# Fitting an antibody to a FeoA-like domain

How does an antibody grip a surface where oily and charged groups sit side by side? This site, on the ferrous iron transporter FeoA-like domain-containing protein from Alphaproteobacteria, mixes leucines and alanines with arginines, a histidine and a glutamate. Covering nonpolar groups generally pays, but polar groups stripped of water need new partners.

The target sequence: MQNRVSLEKLALGQNATVAAVDWARLAPPEARRLRELGFDEGVGVEVLHRARLGGGPIACRIGRMTVALRRAVAGAIQVSPLLPAE

The starting antibody Fv: VH: QVQLVQSGAEVKKPGASVKVSCKASGYTFTFPPINWVRQAPGQGLEWMGEIVPGINLSYYDEKFQGRVTMTRDTSISTAYMELSRLRSDDTAVYYCARRGGYGSIFWAYWGQGTTVTVSS VL: DIQMTQSPSFLSASVGDRVTITCRASQSISYSLAWYQQKPEKAPKRLIYKAKTLDSGVPSRFSGSGSGTEFTLTISSLQPEDFATYYCQQRVDSDPTFGQGTKLEIK

The two are predicted to dock like this:
Amino acid sequence: MQNRVSLEKLALGQNATVAAVDWARLAPPEARRLRELGFDEGVGVEVLHRARLGGGPIACRIGRMTVALRRAVAGAIQVSPLLPAE
Amino acid sequence: QVQLVQSGAEVKKPGASVKVSCKASGYTFTFPPINWVRQAPGQGLEWMGEIVPGINLSYYDEKFQGRVTMTRDTSISTAYMELSRLRSDDTAVYYCARRGGYGSIFWAYWGQGTTVTVSS
Amino acid sequence: DIQMTQSPSFLSASVGDRVTITCRASQSISYSLAWYQQKPEKAPKRLIYKAKTLDSGVPSRFSGSGSGTEFTLTISSLQPEDFATYYCQQRVDSDPTFGQGTKLEIK
Repeated sequence: MQNRVSLEKLALGQNATVAAVDWARLAPPEARRLRELGFDEGVGVEVLHRARLGGGPIACRIGRMTVALRRAVAGAIQVSPLLPAE
Repeated sequence: QVQLVQSGAEVKKPGASVKVSCKASGYTFTFPPINWVRQAPGQGLEWMGEIVPGINLSYYDEKFQGRVTMTRDTSISTAYMELSRLRSDDTAVYYCARRGGYGSIFWAYWGQGTTVTVSS
Repeated sequence: DIQMTQSPSFLSASVGDRVTITCRASQSISYSLAWYQQKPEKAPKRLIYKAKTLDSGVPSRFSGSGSGTEFTLTISSLQPEDFATYYCQQRVDSDPTFGQGTKLEIK
């Protein structure tokens, strides 16, 4: 089992793949949105923006799309970091 | 390949606004964030903010909140930074910058800079 | 708020000298640091990212080291074209800070 972290805590610019989504933590509209956006196991993700002191949304790449997620929603997504490209 | 080409020099009076453009080429404009940095004469580098062009989401350094607006036009691959209520200490060279390749968050690509002079 | 302090602010050296510039972070930034070179009236040029990774096309006389709170940029044998101002930049998250710069003058 690869080391997992939440998407909320994934290092800025680090590549990862979706490992699991804790669907029970999400309200139905949030869960539906994640499914529509393609947060499926194995899909590539990357955090594009996260403010150090802010509670604001996280911008991320999911597959070929760019999305904004509330931090609580990102916290429900577990990812498997890939080895750093350097 | 990757190029960021900025608009030309501007001379403004205190109280005016300036809007600097940054036209991108050689890559998919919507993914990498565009950062704006300025440098007053003889001074160091100062980060102003970042825009994520694909979702038009902007983040500003606290120093510039309320005076800066970062936008983009994806149809012409161009980012914009507008600074309002200009003061003489806003005289600087303004740069746009983009991260390097995959796995890097540090800026490898810089525009040539746009000199903004604010004088009465 | 992560403060970056460079030393020295000014440095004068001869061609062939070994030059070291240091950058200290007010808290740990792991390896999330880059070094930039800026020549007069030019945009900054990235030299090193992730503290130690040399950018392509940068001469091998440049190297970076350190992690956590202390970082160094070393030029092993100074060349005339290395006259410039050097900046470190932390980027743990999206809101970076820069060191104040080190101006390197060649005698």

The prefixes H: and L: mark the antibody's heavy and light chains, and unprefixed residues belong to the target. Numbering is sequential along each chain. Every structure and binding effect here is a computational prediction, with no experimental measurement behind it.

## L:valine 92 to tyrosine

What does a larger side chain do in CDR-L3? Predicted affinity holds about level. L:Val92 only grazes Leu12, and the tyrosine finds no lasting partner, so its ring apparently goes unused. The starting design remains the running best.

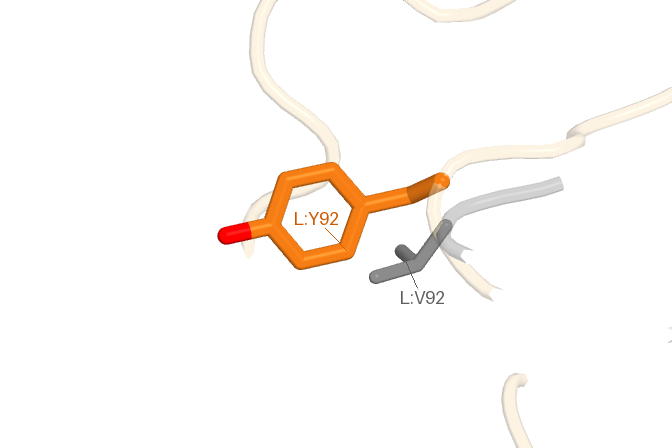
L:valine 92 to tyrosine, with the old side chain gray and the new one orange; target residues, blue in close-ups, are too distant to appear here. Only one of the repeated predictions is pictured each time, with dashes for its possible hydrogen bonds; the discussion ignores those that don't recur across predictions.

## L:aspartate 93 to glutamate

Does the length of the neighboring acid matter? The swap is computed to be roughly neutral and is not kept. Either acid forms a salt bridge with Arg50 and rests against Arg52, suggesting that these flexible arginines accommodate the extra carbon.

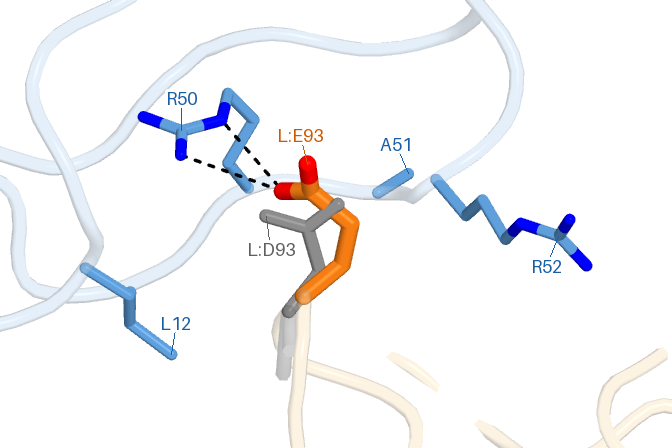
L:aspartate 93 to glutamate, with target Leu12, Arg50, Ala51 and Arg52.

## H:tyrosine 59 to isoleucine

What happens when a branched hydrocarbon replaces this CDR-H2 ring? The mutant about matches the running best in silico and is set aside. H:Tyr59 lies against His49; isoleucine preserves that contact and adds Ala51. In this design, nonpolar contact seems sufficient.

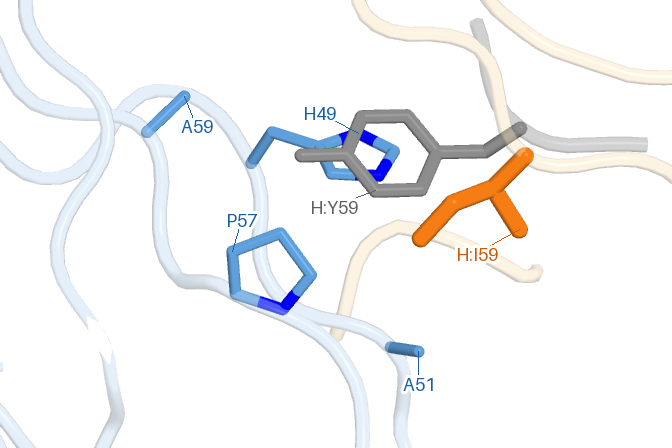
H:tyrosine 59 to isoleucine, with target His49, Ala51, Pro57 and Ala59.

## H:arginine 99 to proline, H:isoleucine 105 to leucine and L:tyrosine 49 to phenylalanine

How do two CDR-H3 swaps fare alongside one in the framework? They bring a large predicted loss and are discarded. In the running best, H:Arg99 forms a salt bridge with Glu46, H:Ile105 leans on Leu12, and L:Tyr49 has no regular target partner.

The mutant cannot be placed reliably on the target, so its contacts are unknown. Proline is a plausible suspect, since it removes a charge and constrains the backbone, but the three effects cannot be separated.

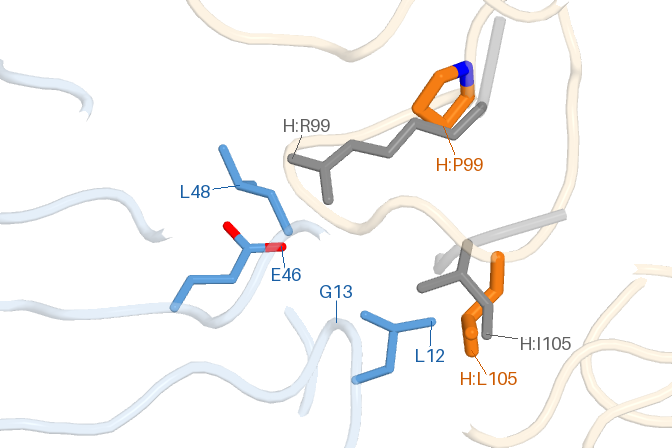
H:isoleucine 105 to leucine and H:arginine 99 to proline, with target Leu12, Gly13, Glu46 and Leu48.

## H:valine 52 to phenylalanine

What if CDR-H2 presents more bulk to the target's strands? Predicted affinity rises, and this mutant becomes the running best. Valine reaches only Ala59, whereas phenylalanine spans Leu48, His49, Ala59 and Thr66. The broad ring probably covers a patch that valine leaves partly exposed.

The surroundings adjust too. H:Phe31 gives up Arg61 but gains a backbone hydrogen bond to Thr66, and His49 gains contact with H:Trp47 while losing its hydrogen bond with L:Ser94.

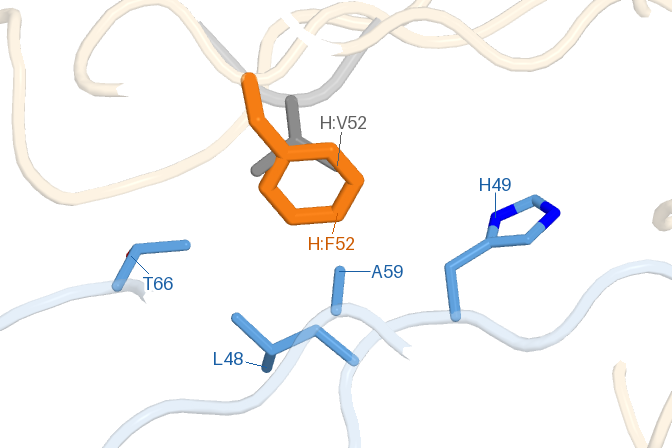
H:valine 52 to phenylalanine, with target Leu48, His49, Ala59 and Thr66.

## H:leucine 57 to isoleucine, L:arginine 91 to methionine and L:valine 92 to proline

What comes of altering CDR-H2 and CDR-L3 together? Predicted affinity scarcely moves, and the running best stands. H:Leu57 sits against Pro57, while isoleucine merely brushes Ala68. L:Arg91 contacts Leu12 and hydrogen-bonds to His49; methionine retains only a faint touch on Leu12. Proline, like the valine it replaces, stays marginal.

New contacts elsewhere, including H:Tyr59 with Pro57, may offset those that disappear.

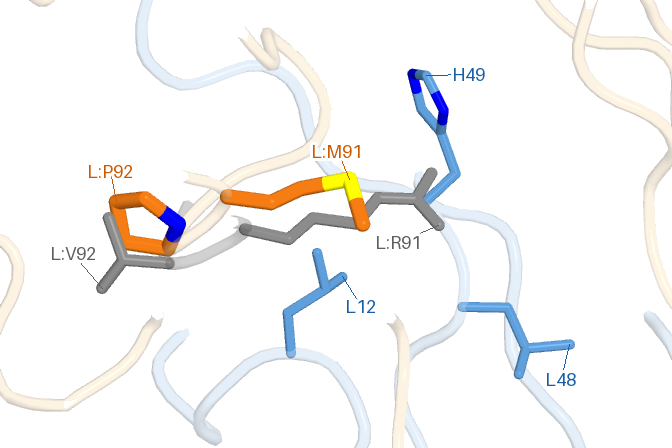
L:arginine 91 to methionine and L:valine 92 to proline, with target Leu12, Leu48 and His49.

## H:tyrosine 59 to asparagine

Can a small polar residue stand in for this tyrosine? The swap is computed to be strongly unfavorable and is dropped. In the running best, which now carries H:Phe52, H:Tyr59 both lies against His49 and hydrogen-bonds to the backbone of Pro57 and Ala59. Asparagine touches and hydrogen-bonds to His49, but seems too short to reach that backbone.

The starting design lacks those backbone bonds, which may explain why it tolerates isoleucine here. A residue's value can change with its neighbors.

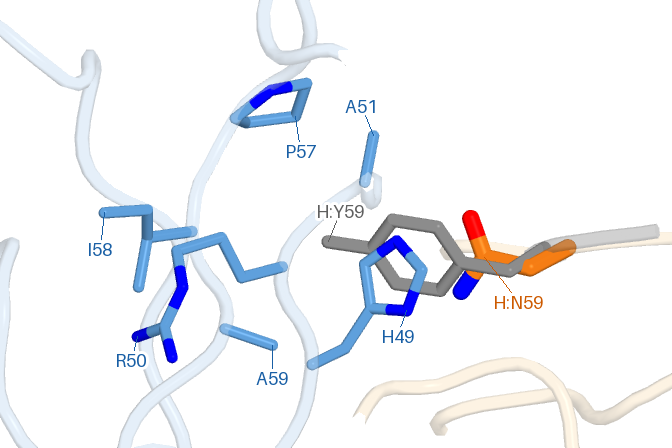
H:tyrosine 59 to asparagine, with target His49 through Ala51 and Pro57 through Ala59.

## H:isoleucine 105 to aspartate

How does an acid fare at this CDR-H3 position? It underperforms in silico, so isoleucine stays. H:Ile105 rests on Leu12, while aspartate only skims Leu12, Gly13 and Leu48. None of these offers a positive charge, so the swap likely sacrifices nonpolar contact and leaves a carboxylate poorly compensated.

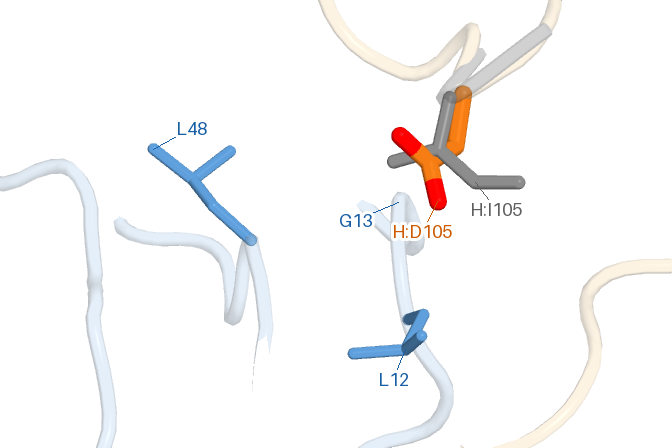
H:isoleucine 105 to aspartate, with target Leu12, Gly13 and Leu48.

## H:glutamate 50 to lysine

What does reversing a CDR-H2 charge do? Predicted affinity falls sharply, and the swap is rejected. Both side chains hydrogen-bond to His49, and lysine also presses against it, so the direct contacts do not explain the result.

Elsewhere, H:Phe31 loses Arg64 and its bond to Thr66, and H:Trp47 leaves His49. Added positive charge may unsettle an interface already rich in arginine.

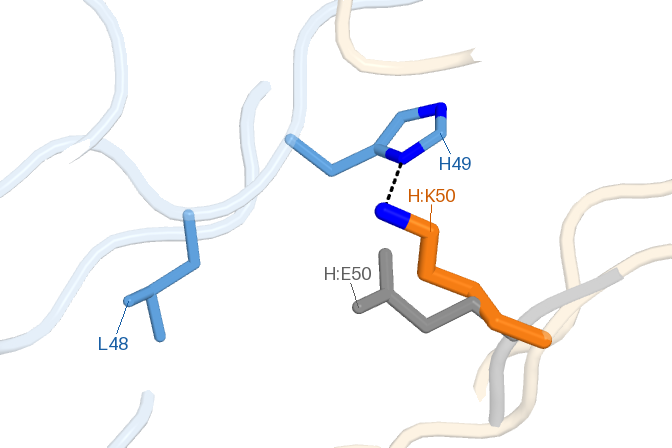
H:glutamate 50 to lysine, with target Leu48 and His49.

## H:tyrosine 59 to leucine

And what about leucine in the tyrosine's place? The result is a predicted loss, and H:Tyr59 remains. Leucine contacts His49 and Pro57 but has no hydroxyl for the backbone of Pro57 and Ala59. H:Phe31 and H:Phe52 also lose hold of Thr66. Together with the asparagine mutant, this suggests that tyrosine's reach and hydrogen bonding matter once H:Phe52 is present.

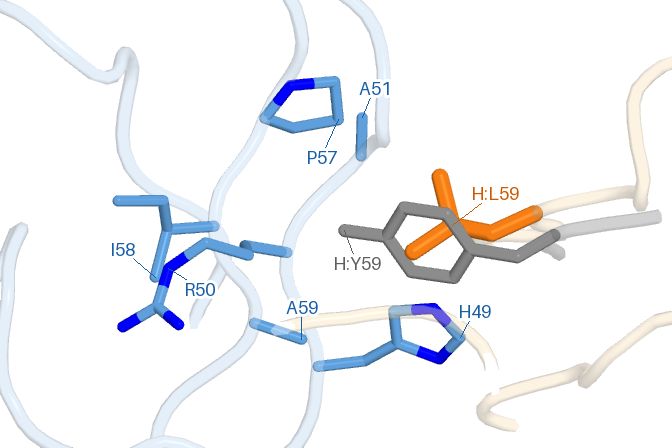
H:tyrosine 59 to leucine, with target His49 through Ala51 and Pro57 through Ala59.

## L:valine 92 to tyrosine, alongside H:Phe52

Does this earlier swap behave differently in the current design? Again there is no clear predicted change, and it is not adopted. Valine and tyrosine both just brush Leu12. A salt bridge appears between L:Asp93 and Arg52, without evident benefit.

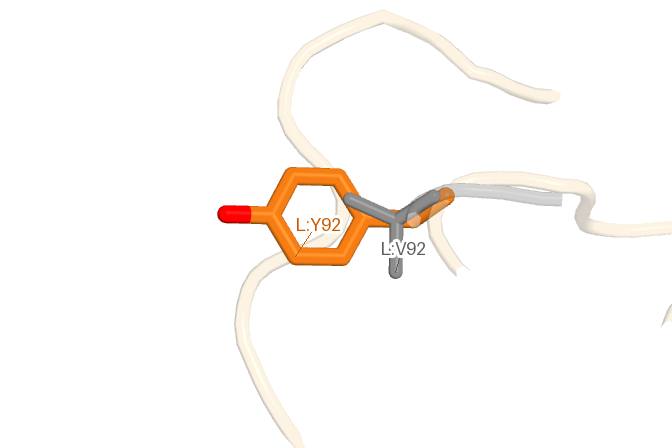
L:valine 92 to tyrosine, with no target residue near enough to draw.

## H:isoleucine 105 to valine

What follows from trimming one carbon beside Leu12? The mutant outperforms the running best in silico and takes its place. Valine keeps the contact with Leu12, and neighboring H:Ser104 gains a backbone-to-backbone hydrogen bond with Gly13. The shorter side chain may let the loop settle closer while, unlike aspartate, preserving a nonpolar surface.

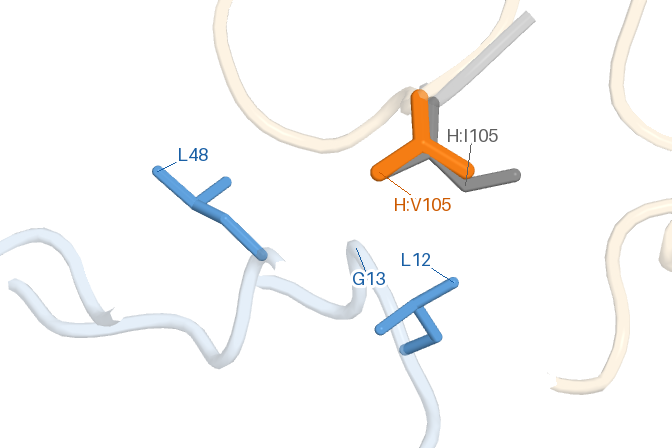
H:isoleucine 105 to valine, with target Leu12, Gly13 and Leu48.

## H:phenylalanine 31 to serine, H:glycine 100 to alanine and H:tryptophan 107 to phenylalanine

What happens when CDR-H1 sheds a ring and CDR-H3 changes in two places? The combination yields a predicted gain and becomes the running best. H:Phe31 contacts Arg64 and Met65 and bonds through its backbone to Thr66; serine hardly reaches Thr66. Neither CDR-H3 position engages the target steadily, before or after.

The benefit may be indirect. H:Tyr59 now also presses on Arg50 and Ala59, and H:Arg99 hydrogen-bonds to the Leu48 backbone. Meanwhile, His49 loses its H:Glu50 hydrogen bond and H:Trp47 contact, and H:Phe52 leaves Thr66. No single swap can take the credit.

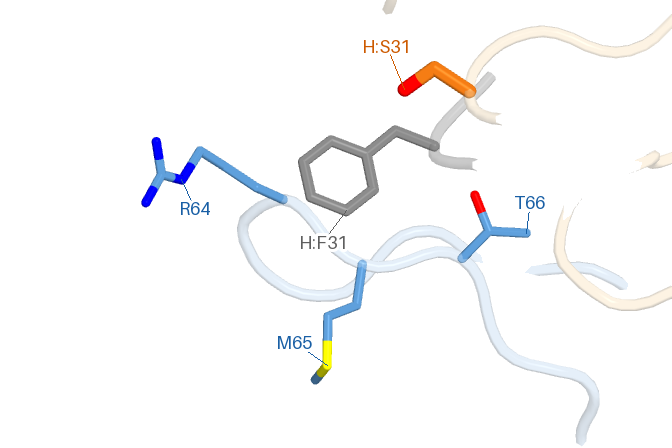
H:phenylalanine 31 to serine, with target Arg64, Met65 and Thr66.

## L:lysine 52 to arginine

Does the kind of positive group in CDR-L2 matter? Predicted affinity is essentially unchanged, so lysine stays. Neither side chain makes a persistent target contact, and the charge is the same, which probably leaves the interface little to respond to.

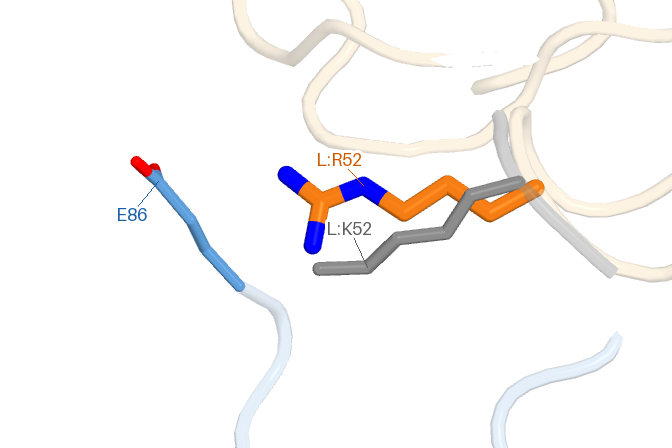
L:lysine 52 to arginine, with target Glu86.

## H:isoleucine 55 to threonine, H:arginine 99 to glutamate and L:aspartate 95 to tryptophan

How does the interface respond to swaps in three loops? This mutant underperforms by a wide margin in silico and is abandoned. Beforehand, H:Ile55 covers Thr66 and Val67, H:Arg99 bonds to the Leu48 backbone, and L:Asp95 hydrogen-bonds to His49.

No dependable bound arrangement emerges afterward. Reduced nonpolar surface, reversed charge and added bulk could each contribute.

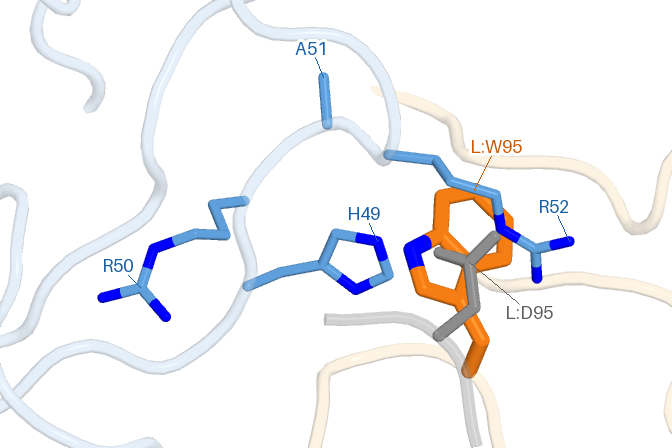
L:aspartate 95 to tryptophan, with target His49, Arg50, Ala51 and Arg52.

## H:arginine 99 to isoleucine, L:aspartate 93 to tyrosine and L:aspartate 95 to histidine

What if three charged residues give way to largely neutral ones? Predicted affinity falls steeply, leaving the running best in place. Isoleucine and histidine find no stable partners, forfeiting the bonds to the Leu48 backbone and His49, respectively. Tyrosine lies along Arg50, Ala51 and Arg52, but lacks the salt bridge and backbone hydrogen bond that L:Asp93 makes with Arg50.

H:Tyr59 also loses several contacts. New bonds to His49 from H:Glu50 and L:Ser94 apparently cannot compensate, though each swap's share of the cost is unknown.

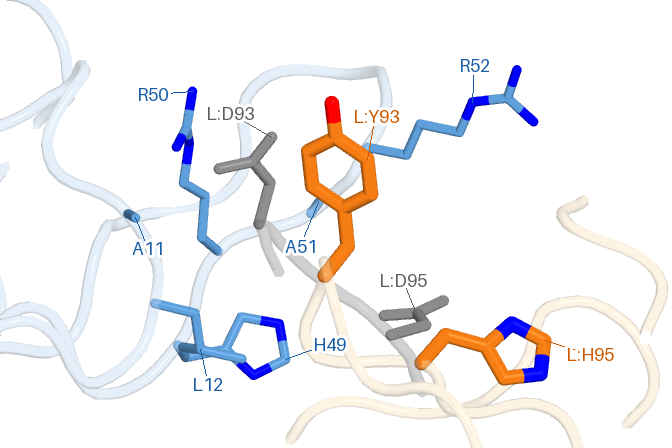
L:aspartate 93 to tyrosine and L:aspartate 95 to histidine, with target Ala11, Leu12 and His49 through Arg52.

## What does this target want from a binder?

The best design overall carries H:valine 52 to phenylalanine, H:isoleucine 105 to valine, H:phenylalanine 31 to serine, H:glycine 100 to alanine and H:tryptophan 107 to phenylalanine. It far outperforms the starting design in silico, and its interface is predicted with confidence.

Its sequence: VH: QVQLVQSGAEVKKPGASVKVSCKASGYTFTSPPINWVRQAPGQGLEWMGEIFPGINLSYYDEKFQGRVTMTRDTSISTAYMELSRLRSDDTAVYYCARRAGYGSVFFAYWGQGTTVTVSS VL: DIQMTQSPSFLSASVGDRVTITCRASQSISYSLAWYQQKPEKAPKRLIYKAKTLDSGVPSRFSGSGSGTEFTLTISSLQPEDFATYYCQQRVDSDPTFGQGTKLEIK

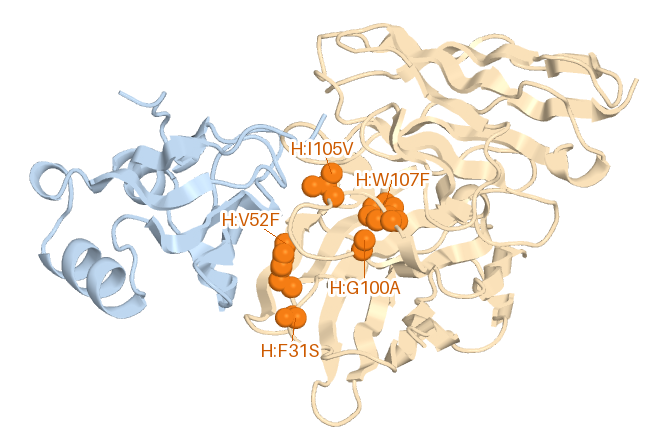
The whole final complex, with the target pale blue, the antibody pale orange and side chains that differ from the start as orange spheres.

The predictions favor aromatic coverage of the target's strands: H:Phe52 over Leu48, His49 and Ala59, accompanied by H:Tyr59, which also bonds to the backbone of Pro57 and Ala59. Beside Leu12 they favor a small nonpolar side chain, H:Val105.

Around these, the favored design retains H:Ile55 against Thr66 and Val67, H:Arg99 at the Leu48 backbone, L:Asp95 at His49 and an acid, L:Asp93, facing Arg50. Their individual importance is less certain, because their chemistry is removed only in combined mutants. Still, every mutant lacking H:Arg99 shows a large predicted loss. L:Val92 and L:Lys52 tolerate the swaps tried, and the ring of H:Phe31 is dispensable, at least alongside its companion swaps.

The predictions argue against an acid in place of H:Val105, lysine in place of H:Glu50, a shorter replacement for H:Tyr59 once it reaches the target backbone, and stripping out several charged partners at once.